Nanobody design against a Thalassovita STAS/SEC14 domain-containing protein

Target sequence: MTVSFKILAKEDIVYFRYSGHIRAGETKALLAELTVDPDYHPKLQQLADFTEVISVELDYAKAMQAMRTTLAELKQVDYPPTPIYLAPTDVAMSFAKMICHLWDGLPMPQPIICETTDEALRFLDDPDGTLRQVISSPLLH

Starting nanobody (numbered sequentially, not by an antibody scheme): QVQLQESGGGLVQPGGSLRLSCAASGSISSIAILGWYRQPPGKQREWVATIIRDDTINYADSVKGRFAISRDNAKNTVYLQMNDLKPEDTAVYYCNAQRRGRQSWGQGTQVTVSS

All structures here were modelled, and the effects on binding were predicted from those models rather than measured.

1. The combination of I33V, I52L and Q98H appeared strongly detrimental to predicted binding. In the starting nanobody, I33 in CDR1 and I52 in CDR2 both rested against the target's I112 and F123. Q98 in CDR3 lay against target P81 and hydrogen-bonded to T82, including its backbone. The variant could not be placed reliably on the target, so no new contacts could be read and no single mutation blamed. The starting sequence remained the working design.

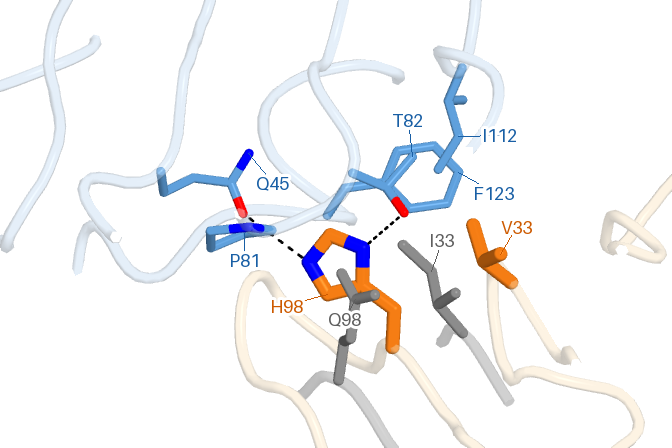
Q98H and I33V near target P81, T82, I112 and F123, with old side chains in gray, new ones in orange and target residues in blue. These views use one predicted model apiece and draw its polar contacts as dashes; only those that persist from model to model count as bonds in the text.

2. Note: Q98H alone was expected to weaken the complex with the target severely. Again no dependable binding pose emerged. Glutamine carries a hydrogen-bond donor and an acceptor on a flexible arm, and the more rigid histidine ring probably could not reproduce its bonds to target T82. This mutation was enough to account for the loss in round 1, leaving the effects of I33V and I52L unknown. It was dropped.

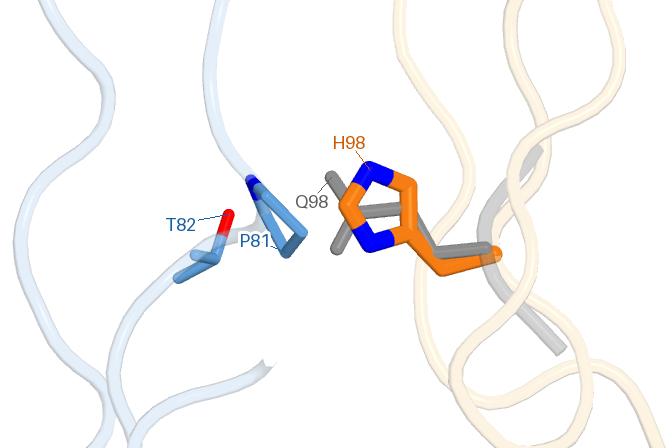
Q98H beside target P81 and T82.

3. With A32G and I52S, predicted binding came out stronger than for the working design. In CDR1, A32 had leaned on target F123, whereas G32 only grazed R122 and F123. In CDR2, S52 kept contact with F123 but gave up I112. Elsewhere, binder I33 gained contact with target T82, W47 with Q110 and R53 with F123, while binder R45 stopped resting against target Y79. The smaller residues may have let their neighbors settle closer to the target, though their separate contributions were unresolved. Both were carried forward.

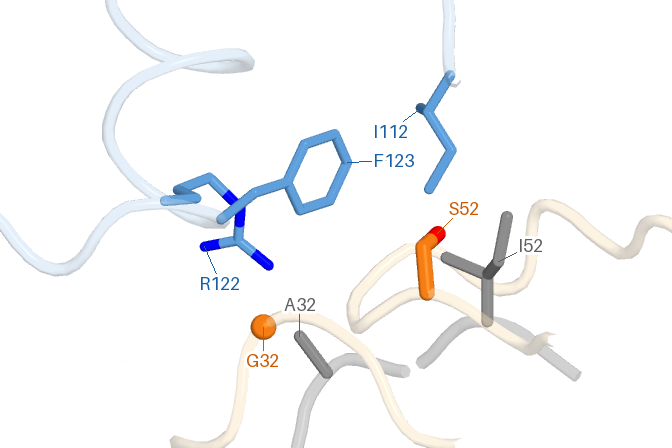
I52S and A32G with target I112, R122 and F123.

4. Q103N, in CDR3, appeared highly detrimental to binding in the prediction. Binder Q103 had hydrogen-bonded to the backbone of target Y79 and lain against P81, and the variant had no credible pose. Asparagine offers the same amide on an arm one carbon shorter, which may have reached poorly in this particular design, but the contacts did not explain so large a drop. The working design was unchanged.

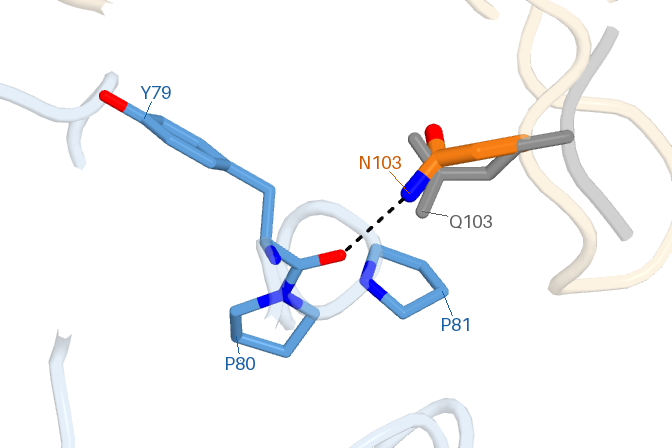
Q103N next to target Y79, P80 and P81.

5. Note: G32I, I33H and D54N together were expected to weaken the complex greatly. I32 made fuller contact with target F123 than glycine had. H33 stayed against target T82 and hydrogen-bonded to it, but lost the isoleucine's nonpolar contact with I112. In CDR2, N54 still touched target F123 but lacked the aspartate's salt bridge to R122. The framework contacts also rearranged, with binder W47 trading its backbone hydrogen bond to target P107 for one to Y79. Putting a polar ring beside the hydrophobic I112 was one plausible cost, although no mutation was isolated. The set was discarded.

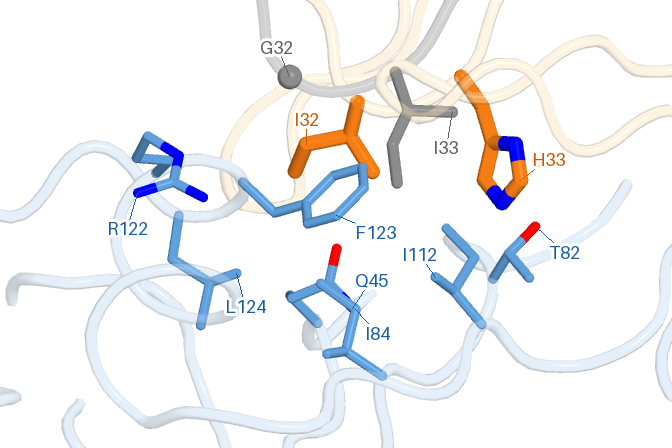
I33H and G32I among target T82, I84, I112, R122 and F123.

6. With I28V, D54N and Q103N, computed binding came out stronger than for the working design. Position 28 in CDR1 had no persistent target contact before or after. N54 left target R122 and F123 and instead hydrogen-bonded to E119 and the backbone of I113. A neutral amide can donate hydrogen bonds to an acidic residue that would repel aspartate, which may have favored this arrangement. N103 kept the bond to the backbone of target Y79 but no longer lay against P81. Binder Y37 and W47 settled against Y79, and W47 bonded to its backbone, while the bonds from binder R45 to Y79 and from W47 to P107 disappeared. D54N and Q103N had each featured in a large predicted loss, so their effects evidently depended on the surrounding sequence. All three mutations entered the working design.

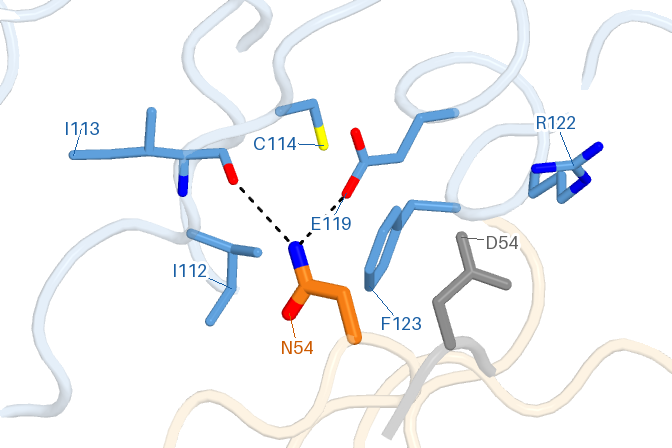
D54N with target I112, I113, C114, E119, R122 and F123.

7. G101P, in CDR3, appeared very damaging to modelled binding. The backbone of binder G101 had hydrogen-bonded to that of target F123, and the variant yielded no trustworthy pose. Proline has no backbone NH and cannot adopt many of the conformations open to glycine, so it may have removed that bond or distorted the loop. Glycine was retained.

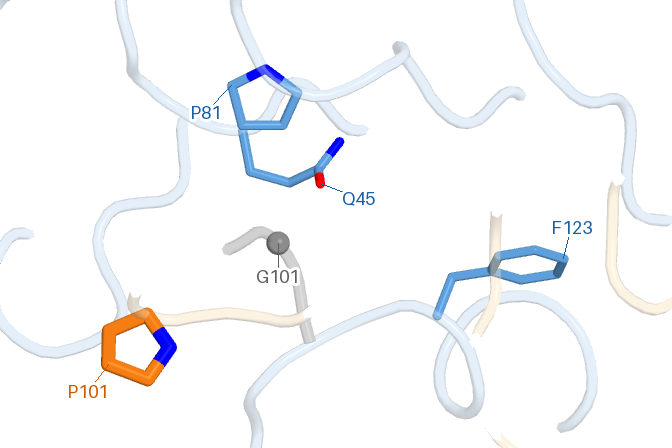
G101P, laid onto the earlier design's pose, near target Q45, P81 and F123.

8. Note: S30W, T50I and Q98F were jointly expected to weaken the complex sharply. S30 in CDR1 had only brushed target R122, T50 in CDR2 had rested on P109, and Q98 had hydrogen-bonded to T82. The modelling did not settle on a pose for the variant. Phenylalanine has no side-chain donor or acceptor, so losing the T82 bonds was a likely cause, in line with round 2, although the added bulk at 30 or 50 could also have contributed. None was kept.

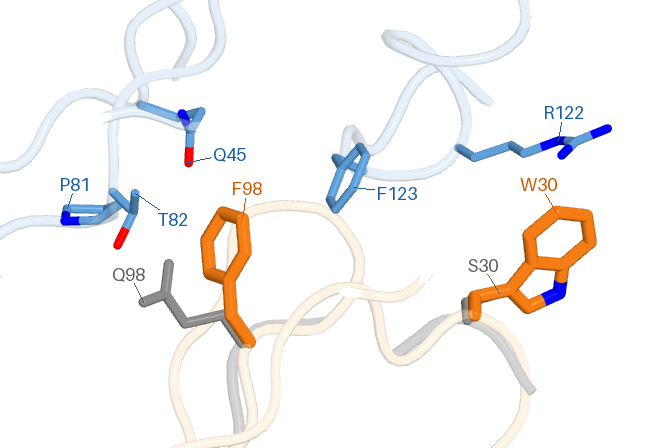
Q98F and S30W with target Q45, P81, T82, R122 and F123.

9. With R53W, in CDR2, predicted binding came out stronger than for the working design. The arginine had lain against target R122 and F123. The tryptophan spread across target I84, I112, C114, E119 and F123, and hydrogen-bonded to E119. Its indole probably suited this site because the broad ring could cover a largely nonpolar patch while its NH served the neighboring acid. The mutation also removed a positive charge from beside target R122. Binder R100 gained a backbone hydrogen bond with target F123, and binder Q44 lost contact with target V77. R53W, the only change in this round, was carried forward.

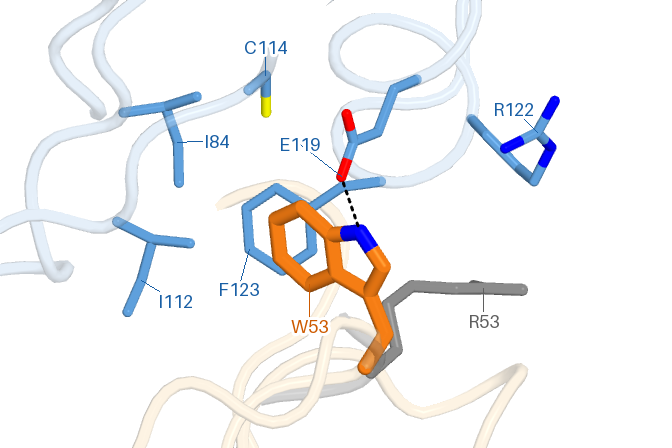
R53W with target I84, I112, C114, E119, R122 and F123.

10. T50P, Q98H and G101I together appeared strongly detrimental to computed binding. Binder T50 had sat against target P109, Q98 had bonded to T82, and G101 by now only skimmed Q45 and P81. No reliable pose was found for comparison. Q98H had been damaging alone and was the likeliest cause, though proline at 50 or a branched residue at 101 could also have strained the binder's backbone. The round 9 sequence remained the working design.

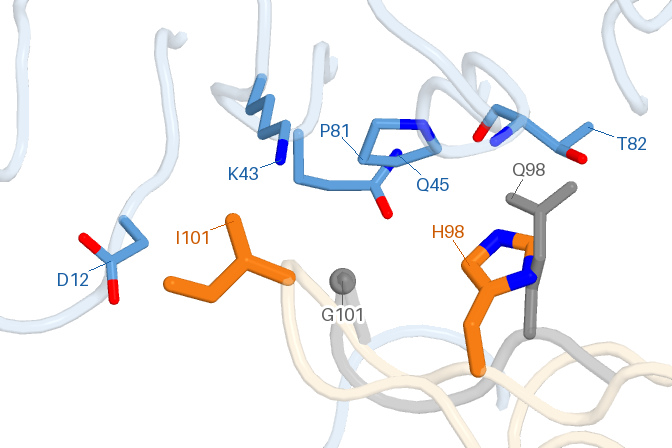
Q98H and G101I near target K43, Q45, P81 and T82.

11. Note: G32T with T50P was expected to weaken the complex considerably. The binder shifted on the target. T32 touched target T82, I112 and F123, where glycine had scarcely met F123, and P50 lay against Y79, whereas T50 had met P109. Meanwhile binder I33 lost target I112, Y37 lost Y79, and W47 lost its hydrogen bond to the Y79 backbone. The new contacts seemed to come at the expense of more useful ones, though either mutation could have driven the shift. Both were dropped.

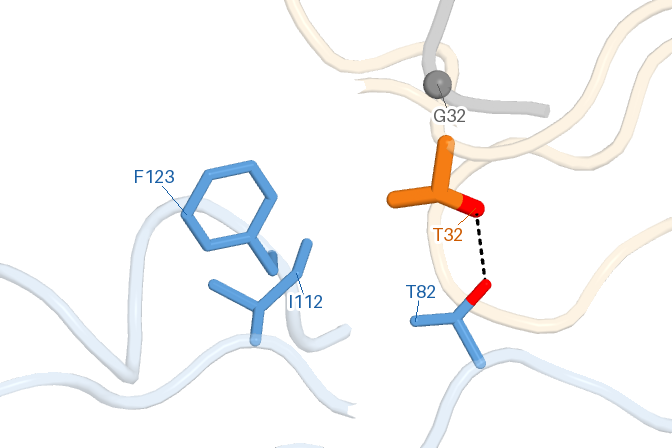
G32T with target T82, I112 and F123, the old binder laid onto the new pose.

12. With G32P, W53S and N103Q, modelled binding came out weaker than for the working design. P32 rested on target F123, and Q103 bonded to the Y79 backbone, which N103 by then hardly reached. S53, however, only grazed target R122 and F123, giving up the tryptophan's hydrophobic coverage and its bond to E119. The pose moved, and binder W47 left target Y79 and regained its backbone bond with P107. Given round 9, removal of the indole was the most plausible cause, though it was not tested alone. The set was not kept.

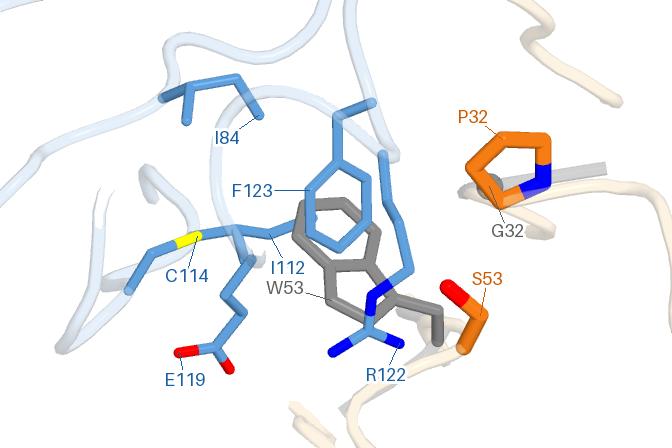
W53S and G32P with target I84, I112, C114, E119, R122 and F123.

13. I33V with R100L appeared detrimental to predicted binding. The shorter V33 made only glancing contact with target T82 and I112, and none with F123. In CDR3, L100 lay against target F123, L124 and D125, but lacked the arginine's salt bridge to D125 and its backbone bond with F123. Binder R102 took over the pairing with D125, and binder T56 lost contact with target I112. Thinner hydrophobic contact at 33, the loss of R100, or both could have been responsible. Neither mutation was adopted.

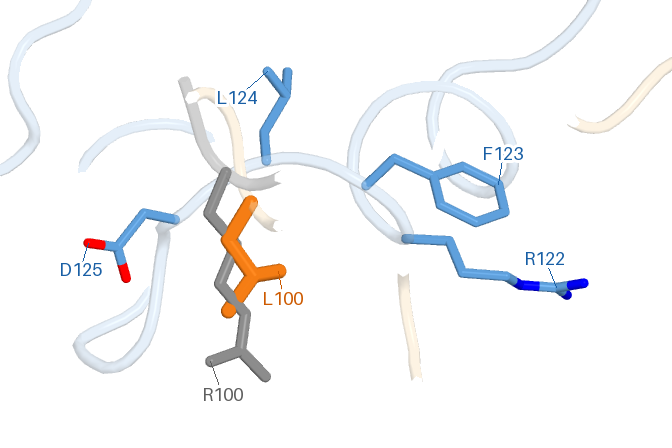
R100L beside target R122, F123, L124 and D125.

14. Note: G32Y was expected to leave the complex essentially unchanged. Despite its size, the tyrosine touched target F123 as lightly as glycine had. Binder R99 gained contacts with target F123 and D125, including a hydrogen bond to the F123 backbone, while R100 lost its own bond there. These changes may have offset each other, and position 32 evidently could hold a large residue that stayed mostly clear of the target. G32 was retained.

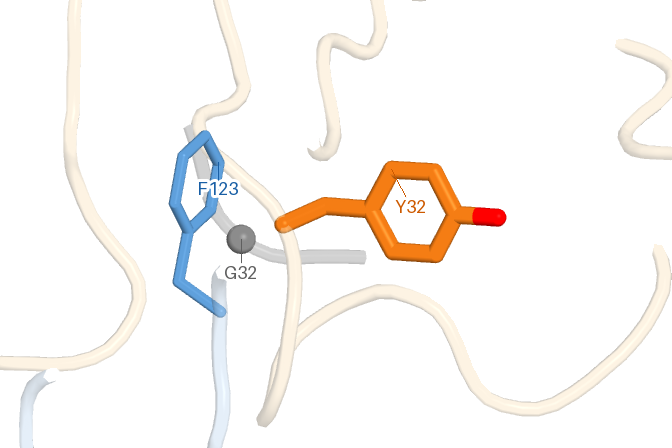
G32Y near target F123.

15. With N103V, predicted binding came out about equal to that of the working design. N103 had been at the margin of target Y79 and P81, and valine made a nonpolar contact with P81. The tolerance of a side chain that cannot hydrogen-bond suggested that position 103 contributed little in this design. The mutation was not carried forward.

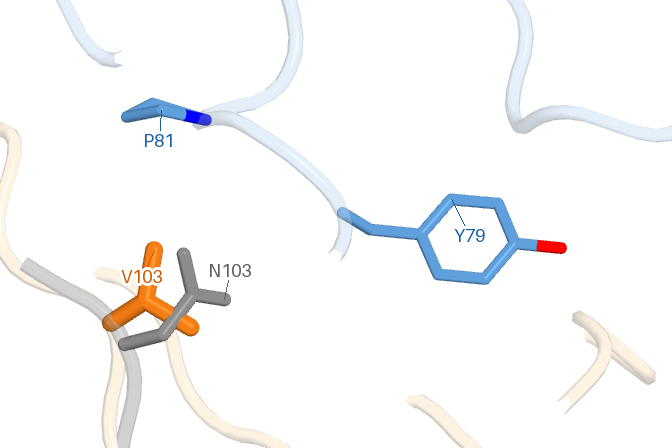
N103V beside target Y79 and P81.

16. G32R appeared unfavorable for binding in the model. R32 lay against target F123 and hydrogen-bonded to the backbone of R122, but also brought its positive charge close to that of R122. Binder W47 again exchanged its hold on target Y79 for a backbone bond with P107, while binder R45 bonded to Y79. Since the bulky but neutral tyrosine had been tolerated, charge repulsion was a likelier explanation than size alone. Glycine stayed.

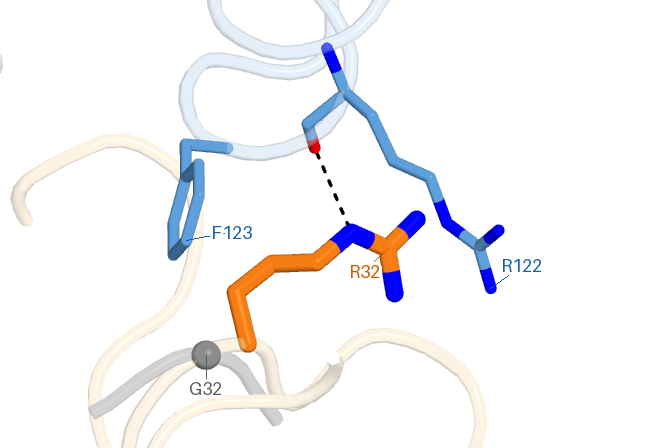
G32R with target R122 and F123.

17. Note: N54I with T56Q, both in CDR2, was expected to leave the strength of the complex about the same. I54 replaced the asparagine's hydrogen bonds with close contact against target I112, C114 and E119. Q56 kept the threonine's contact with I112 and bonded to the I113 backbone, as N54 had done. Binder W53 switched its hydrogen bond to the backbone of target E119, and R100 exchanged its bond with target F123 for one to the backbone of E11. The gains and losses apparently balanced, and the pair was not adopted.

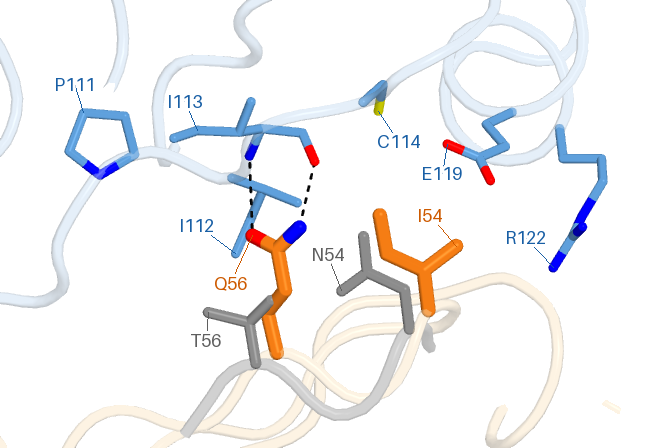
N54I and T56Q with target I112, I113, C114, E119 and R122.

The best design overall was the one from round 9, carrying I28V, A32G, I52S, R53W, D54N and Q103N. Its interface was modelled with confidence, and it was predicted to bind far better than the starting nanobody.

Final sequence: QVQLQESGGGLVQPGGSLRLSCAASGSVSSIGILGWYRQPPGKQREWVATISWNDTINYADSVKGRFAISRDNAKNTVYLQMNDLKPEDTAVYYCNAQRRGRNSWGQGTQVTVSS

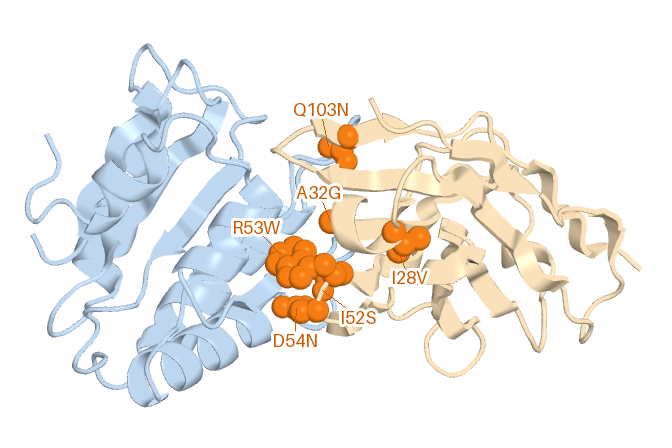
The whole final complex, with the target in pale blue, the binder in pale orange and the side chains that differ from the start as orange spheres.

Against this target, the predictions favored covering the hydrophobic patch around I84, I112, C114 and F123 while satisfying the polar groups at its edges. The clearest preferences were for tryptophan at binder position 53, spanning that patch and bonding to target E119, and glutamine at binder position 98, bonding to target T82. With less direct evidence, they favored isoleucine at binder 33 against target I112 and F123, a small serine at 52, and arginine at 100 to pair with target D125. Neutral asparagine at binder 54 suited target E119 and the I113 backbone, although isoleucine served equally well when accompanied by Q56. Binder Y37, W47 and T50 completed the interface over target Y79 and P107 to P109.

The predictions disfavored ring side chains at binder 98, proline in place of G101, and positive charge at 32 beside target R122, where glycine or tyrosine fared best. Proline at 50 and serine at 53 also looked unfavorable, though each was seen only alongside other mutations. Binder position 103 was tolerant in the final design but sensitive in an earlier one, so a mutation's predicted effect was best rechecked whenever the surrounding sequence changed.